The target is a cytochrome c5 family protein from Betaproteobacteria.

Target sequence: MSTFRSLGFFTLSLVFAQSAYAQSSLLQARSSGEQVYKTVCIACHETGVANAPKYGDRAAWAPLIAEGQNVLTAHAWVGVRGMPARGGNAELSLADFSRGVAYMAQAAGGNWKDPDAKLLRDIANEADKRLTGSIKEQQSMQRELRKIVKAAK

Starting minibinder: MSFRERMLARLSPKERKYAGYFASIERYIQLGNFPEALRLLRFFREAFRALRDSKLDPELRAIAARLYEFAEKGYDEVRELERRARRQ

Computed backbone of the complex, before any changes:
């Protein structure tokens, strides 16, 4: 009779330990917008090199903020002229990247919060739509070149 | 060892926090897109040069100087990788 109670306590302890470990791993995998800014975005957005809108520059950020959080974040993630895709860090998750964008917008007078799950889906959908358009354009250009090469043979 | 692993091995833990751009360069190398890898190295070289020469605190400027040096080293390494790939 007592051996079953001891097994119950032991398995309950293992469940709590596994739950705490899993939660700790999730917290370690997430970066704050400030942390993302200070380690990734700062290289260009602190000094304004390559025409990057400077951190805290309300005038430069106003038209960007006006585009809307899902649109601006999605376009920056895919890469725009002068800004590398993913802020130049291929290991940066969309969620971490988005928190960095929100942080910079806040510093420039925007009222953007860290994205919740719904906003992250909206950002991802907008980014996918932009990528799809770019892929179709590139495929059309590639088909045109292949016709020229084939005709020259 | 990958290009990214070689670059990071010589950086301190503090410096590695700013070296995430080597991940993007590594991806272009793996795709065989050496022109884009080299373009990104030039881009971050200038970004870290500007940060080094800024009015920020001395520790961040010293880290930026190191990352500038590593962007130059990385450029030379990727140029050599490109040359080897063209000979194959």
């Amino acid at each position: 009779m007592s051996t079953f109670r001891s097994l119950g306590f032991f398995t309950l302890s293992l469940v709590f330990a596994q739950s705490a470990y899993a939660q700790s791993s999730l917290l370690q995998a997430r970066s704050s917008g400030e942390q993302v800014y200070k380690t990734v975005c700062i290289a260009c957005h602190e000094t304004g090199v390559a025409n990057a809108p400077k951190y805290g520059d309300r005038a430069a950020w106003a038209p960007l903020i006006a585009e809307g959080q899902n649109v601006l974040t999605a376009h920056a993630w895919v890469g725009v002229r002068g800004m590398p895709a993913r802020g130049g860090n291929a290991e940066l998750s969309l969620a971490d990247f988005s928190r960095g964008v929100a942080y910079m917008a806040q510093a420039a007078g925007g009222n953007w919060k860290d994205p919740d799950a719904k906003l992250l889906r909206d950002i991802a959908n907008e980014a996918d739509k932009r990528l799809t358009g770019s892929i179709k354009e590139q495929q059309s250009m590639q088909r045109e070149l292949r016709k020229i090469v084939k005709a020259a043979k | 060892m990958s290009f990214r692993e070689r670059m990071l091995a010589r950086l301190s833990p503090k410096e590695r926090k700013y070296a995430g751009y080597f991940a993007s360069i590594e991806r272009y190398i793996q795709l065989g897109n050496f022109p884009e890898a080299l373009r990104l190295l030039r881009f971050f070289r200038e970004a870290f040069r500007a940060l080094r020469d800024s009015k920020l605190d001395p520790e961040l400027r010293a880290i930026a100087a190191r990352l500038y040096e590593f962007a130059e080293k990385g450029y030379d390494e990727v140029r050599e990788l490109e040359r080897r790939a063209r000979r194959q």

All structures and binding effects here are computed rather than measured, so they could be mistaken.

## Mutant 1: Ala47 and Leu51

Does changing the binder's Ala47 to Gln and Leu51 to Arg weaken or strengthen binding?

Prediction: Weakens it greatly. In the starting design, our first incumbent, these helix 3 residues rest against the target's Ala43 and Glu46, respectively. The mutant has no reliable docked position. Crowding by the longer side chains is plausible, but neither substitution can be singled out.

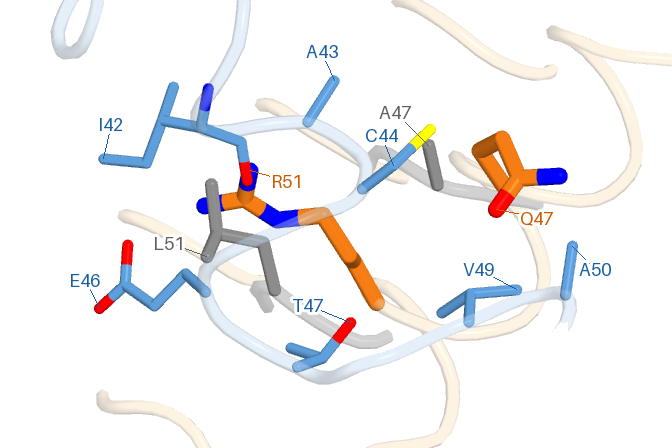
Ala47 to Gln and Leu51 to Arg near the target's Ala43 and Glu46, with old side chains gray, new ones orange and target residues blue. These views use one predicted model apiece and draw its polar contacts as dashes; the text counts only contacts that most of the models share.

## Mutant 2: Leu51

Is Leu51 to Met a gain, a loss or neutral for binding?

Prediction: Neutral. Leucine leans on the target's Glu46, while methionine meets Ala43 instead. Similarly sized and hydrophobic, it seems to trade one contact for another. The incumbent keeps leucine.

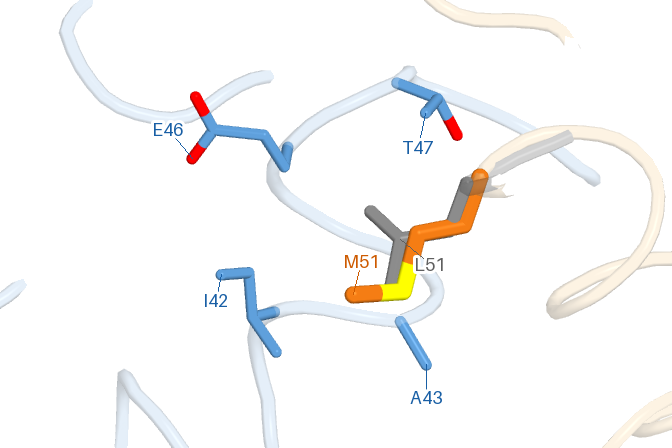
Leu51 to Met beside the target's Ala43 and Glu46.

## Mutant 3: Ala23 and Gln30

Is Ala23 to Pro with Gln30 to Ala an upgrade or a downgrade?

Prediction: A large downgrade. Both sit in helix 2. Proline keeps alanine's contact with the target's Glu91 and adds Asn89, while position 30 has no lasting contact either way. Elsewhere, binder Gly20 and Tyr21 engage the target, but Tyr18, Phe44 and Ala47 lose contacts, and binder Glu26 comes near the like-charged Glu91. Proline may distort the helix, though its effect isn't isolated.

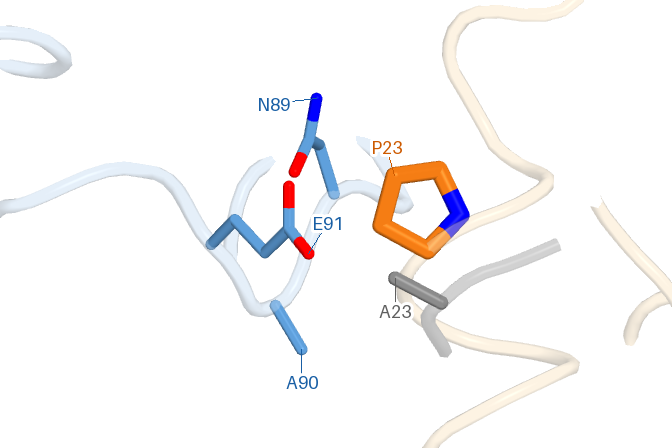
Ala23 to Pro beside the target's Asn89, Ala90 and Glu91.

## Mutant 4: Lys17

Quick check on Lys17 to Glu: gain, loss or wash?

Prediction: A wash. Either side chain at this helix 2 position only grazes the target's Thr39, which probably explains why reversing the charge matters so little. Lysine stays.

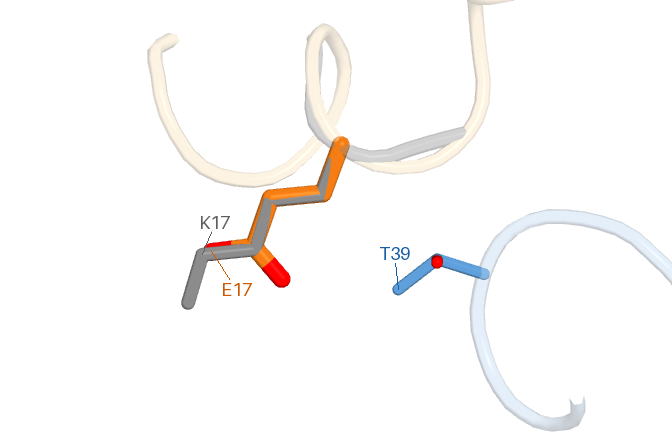
Lys17 to Glu near the target's Thr39.

## Mutant 5: Arg4 and Ala23

If the incumbent acquires Arg4 to Tyr and Ala23 to Pro, which way does binding move?

Prediction: Far downward, most likely. Arg4, in helix 1, forms a salt bridge with the target's Glu91, which uncharged tyrosine merely brushes. Proline sits against the target's Ala90 and Glu91. Binder Lys17 settles onto Thr39, but Ser24 loses its hydrogen bond to the target's Asn89 backbone, and binder Ala50 leaves Thr47. The missing charge, the proline or both could be responsible.

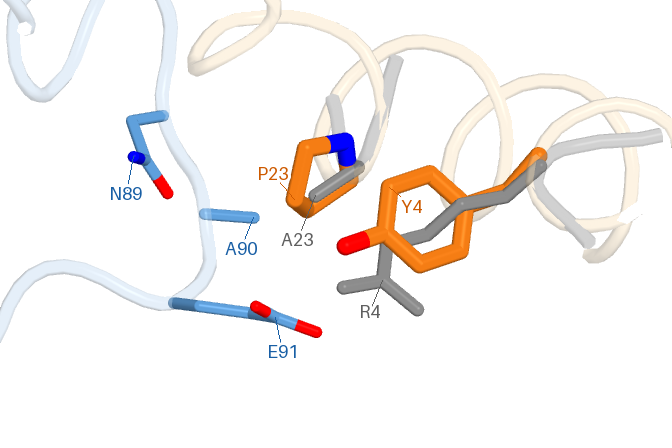
Arg4 to Tyr and Ala23 to Pro near the target's Asn89, Ala90 and Glu91.

## Mutant 6: Ala23

Does Ala23 to Leu weaken or strengthen binding?

Prediction: Weakens it. Leucine still touches the target's Glu91, and binder Tyr21 gains hydrogen bonds to the backbone of Thr39 and Val40. However, Ser24 loses its bond to the target's Asn89, and binder Phe48 comes away from Ala43. Extra bulk seems to shift the binder out of register.

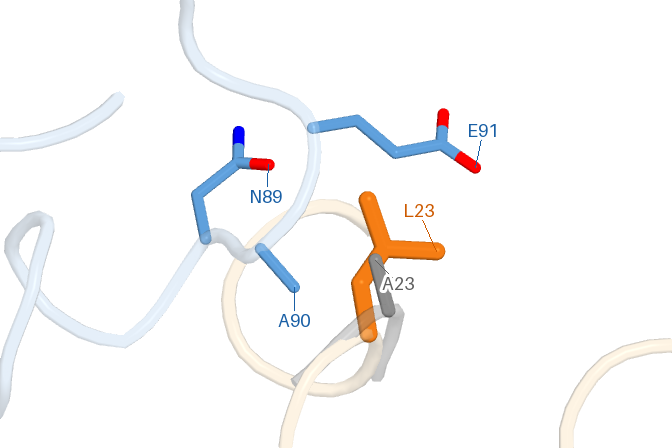
Ala23 to Leu beside the target's Asn89, Ala90 and Glu91.

## Mutant 7: Arg27 and Ala47

How should we label Arg27 to Leu with Ala47 to Phe: gain, loss or neutral?

Prediction: A large loss. In the incumbent, Arg27 in helix 2 only skims the target's Ala90, whereas Ala47 lies against Ala43. The mutant finds no convincing binding mode. A ring in alanine's place may not fit, although Arg27 to Leu could contribute too.

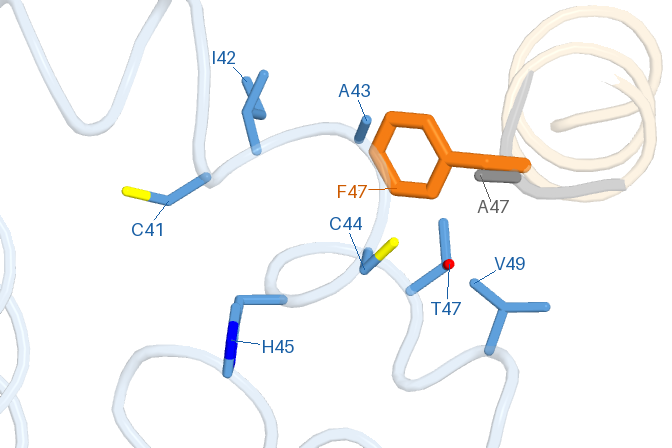
Ala47 to Phe near the target's Ala43 and Cys44, with the mutant laid onto the incumbent's pose.

## Mutant 8: Ala47 and Leu51

For binding, is Ala47 to Leu with Leu51 to Arg an upgrade or a downgrade?

Prediction: A steep downgrade. The original residues meet the target's Ala43 and Glu46, but this mutant cannot be placed with confidence. Arginine might in principle pair with Glu46, yet there is no dependable structure to show it. Like mutants 1 and 7, this one enlarges position 47.

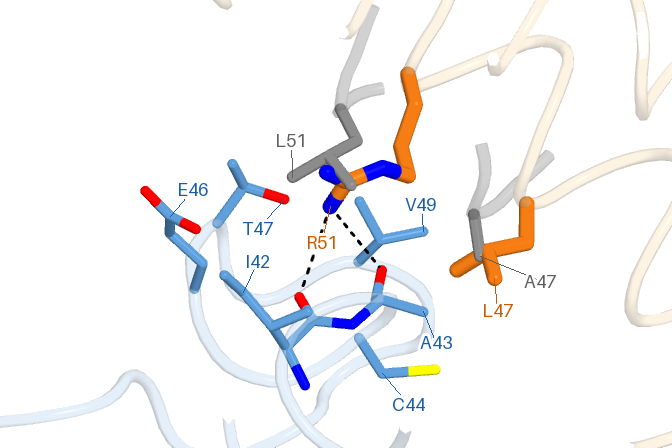
Ala47 to Leu and Leu51 to Arg near the target's Ala43 and Glu46.

## Mutant 9: Ser24

What about Ser24 to Glu: gain, loss or wash?

Prediction: A loss. From helix 2, serine hydrogen-bonds to the backbone of the target's Gly88, Asn89 and Ala90. Glutamate keeps only the Ala90 bond, while resting on Gly88 and Ala90 and forming a salt bridge with the target's Arg86. The new charge pair apparently cannot replace a small hydroxyl fitted closely to the loop.

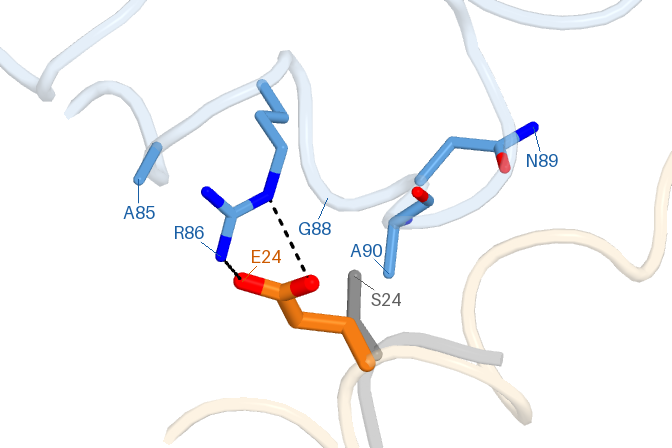
Ser24 to Glu beside the target's Arg86, Gly88, Asn89 and Ala90.

## Mutant 10: Ala47

Suppose the incumbent takes Ala47 to Leu alone. Where does binding go?

Prediction: Sharply downward, most likely. Alanine fits against the target's Ala43, and with leucine no trustworthy complex emerges. This substitution is therefore enough to account for mutant 8. The likely cause is lack of room, which also fits the glutamine and phenylalanine results.

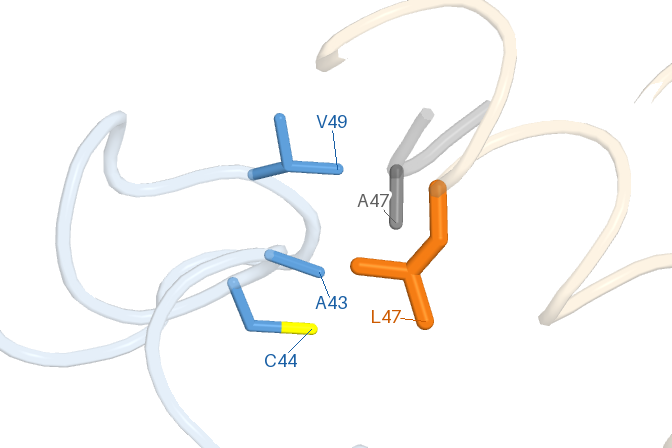
Ala47 to Leu near the target's Ala43, Cys44 and Val49.

## Mutant 11: Ala23 and Ala50

Do Ala23 to Gly and Ala50 to Ser weaken or strengthen binding?

Prediction: They weaken it. Without alanine's methyl group, position 23 barely reaches the target's Glu91 and Ala90. In helix 3, serine swaps alanine's packing against the target's Thr47 and Val49 for a hydrogen bond to Thr47. Both give up nonpolar contact, and both favor helices less than alanine, so either could carry the cost.

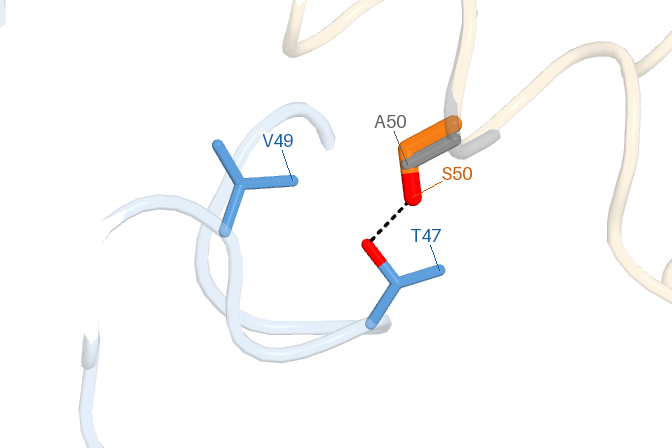
Ala50 to Ser beside the target's Thr47 and Val49.

## Mutant 12: Tyr18 and Phe43

Is Tyr18 to Leu with Phe43 to Leu a gain, a loss or neutral?

Prediction: A gain, and this mutant becomes the incumbent. In helix 2, Tyr18 rests on the target's Thr39, whereas leucine only skims Lys38, Thr39 and Ile42. In helix 3, Phe43 meets the target's Cys44, Ala50 and Pro84, and leucine retains just Pro84. The binder's own Ala50 also leaves Val49. Thinner contacts don't explain the improvement, and neither substitution can take sole credit.

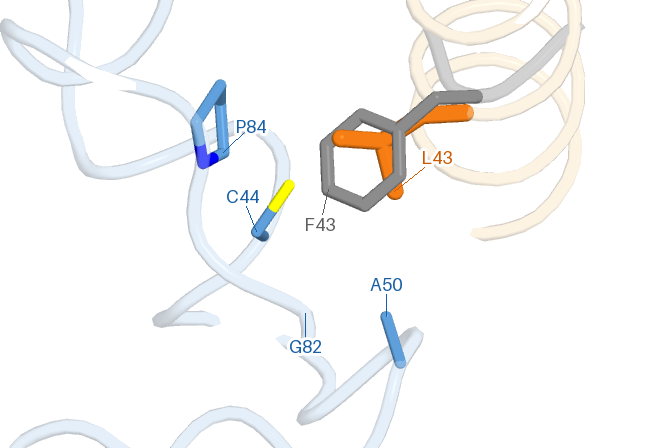
Phe43 to Leu near the target's Cys44, Ala50 and Pro84.

## Mutant 13: Phe44

Is Phe44 to Ser an upgrade or a downgrade on the new incumbent?

Prediction: A downgrade. This helix 3 ring spans the target's helical Ala43 and loop residue Gly88, while serine holds on to neither. Binder Phe48 also loses Ala43, and Leu51 loses the target's Glu46. The large hydrophobic side chain seems to help seat its neighbors. Phenylalanine stays.

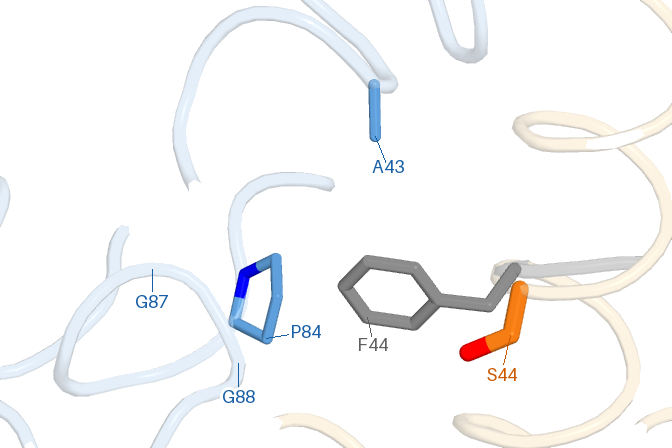
Phe44 to Ser near the target's Ala43 and Gly88.

## Mutant 14: Arg4

Quick check on Arg4 to Lys: gain, loss or wash?

Prediction: A wash. Lysine preserves the salt bridge with the target's Glu91, suggesting that either positive side chain serves. The incumbent keeps arginine.

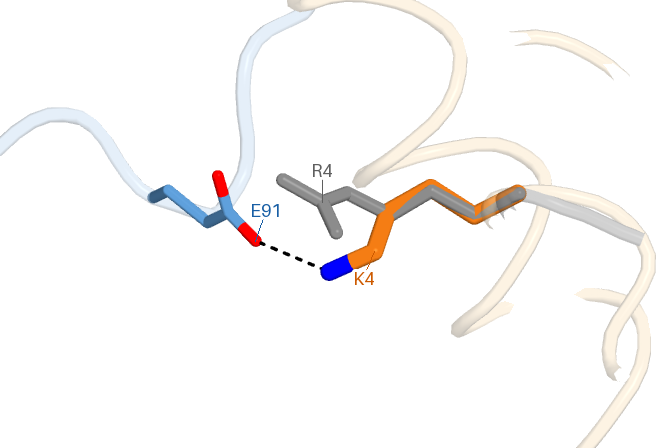
Arg4 to Lys beside the target's Glu91.

## Mutant 15: Tyr21

If the incumbent acquires Tyr21 to Trp, which way does binding move?

Prediction: Upward, most likely, so tryptophan is carried forward. Both rings at this helix 2 position make only glancing contact with the target's Gly88. The differences appear elsewhere: binder Ser24 now nestles against Gly88, and Leu43 reaches the target's Cys44. The larger ring may help indirectly, by adjusting how helices 2 and 3 sit.

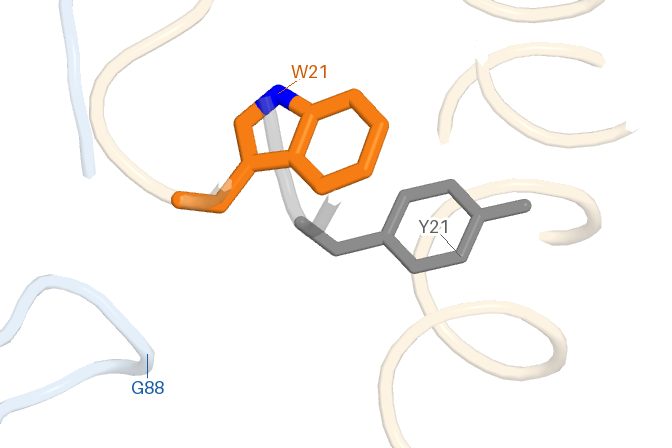
Tyr21 to Trp near the target's Gly88.

## Mutant 16: Leu51

Does Leu51 to Tyr weaken or strengthen binding?

Prediction: Weakens it greatly. Tyrosine keeps leucine's contact with the target's Glu46 and adds Ile42 and Thr47. Binder Leu18 settles onto Thr39, but binder Ala50 loses Thr47. Since flexible methionine is tolerated here, the bulky, rigid ring may wedge helix 3 out of place, though the contacts alone hardly explain so large a drop. Leucine stays.

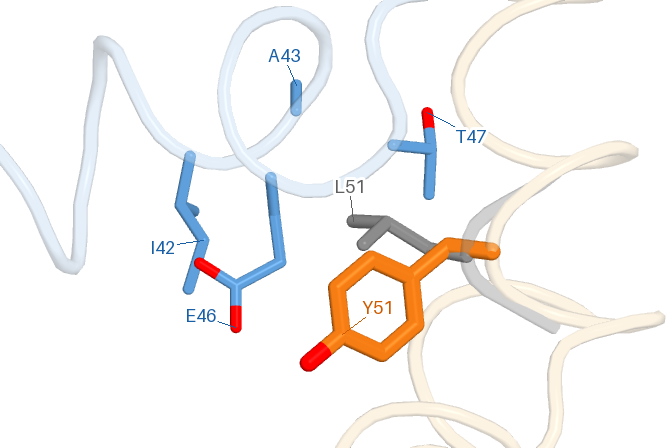
Leu51 to Tyr beside the target's Ile42, Glu46 and Thr47.

## What this target wants

The best design is mutant 15, which carries Tyr18 to Leu, Tyr21 to Trp and Phe43 to Leu. It is predicted to bind far better than the starting design, with a confidently modelled interface.

Final sequence: MSFRERMLARLSPKERKLAGWFASIERYIQLGNFPEALRLLRLFREAFRALRDSKLDPELRAIAARLYEFAEKGYDEVRELERRARRQ

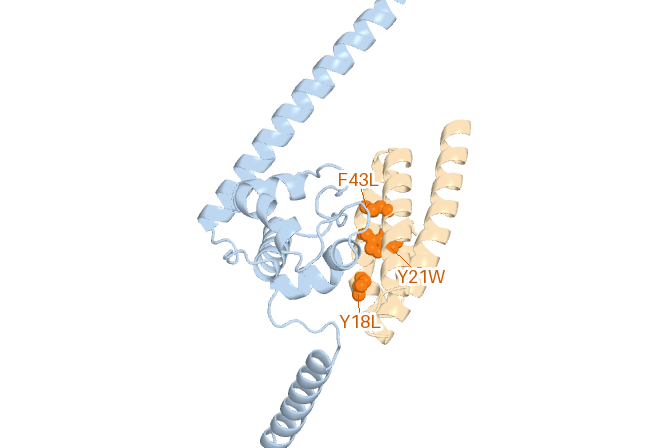
The final complex, with the target pale blue, the binder pale orange and the substituted side chains as orange spheres.

Along the binder's helix 3, the predictions favor hydrophobic side chains of the right size. Ala47 should stay small against the target's Ala43, Phe44 should stay large enough to span Ala43 and Gly88, and position 51 suits leucine or methionine. Leu43 covers the target's Cys44 and Pro84, and is favored together with Leu18. Binder Ala50 meets Thr47, while Leu40, Phe48 and Leu56, never varied, rest on the target's Pro84, Ala43 and Glu46, respectively.

At the target's loop from Gly88 to Glu91, the predictions favor serine at binder position 24 for backbone hydrogen bonds, alanine at 23, tryptophan at 21, and arginine or lysine at 4 to pair with Glu91.

They argue against enlarging Ala47 or Ala23, shrinking Phe44 to serine, and placing tyrosine at 51 or glutamate at 24. Proline and glycine at 23 also look risky, though both appear only alongside other substitutions. Throughout, a close fit seems to matter more to predicted binding than simply adding contacts.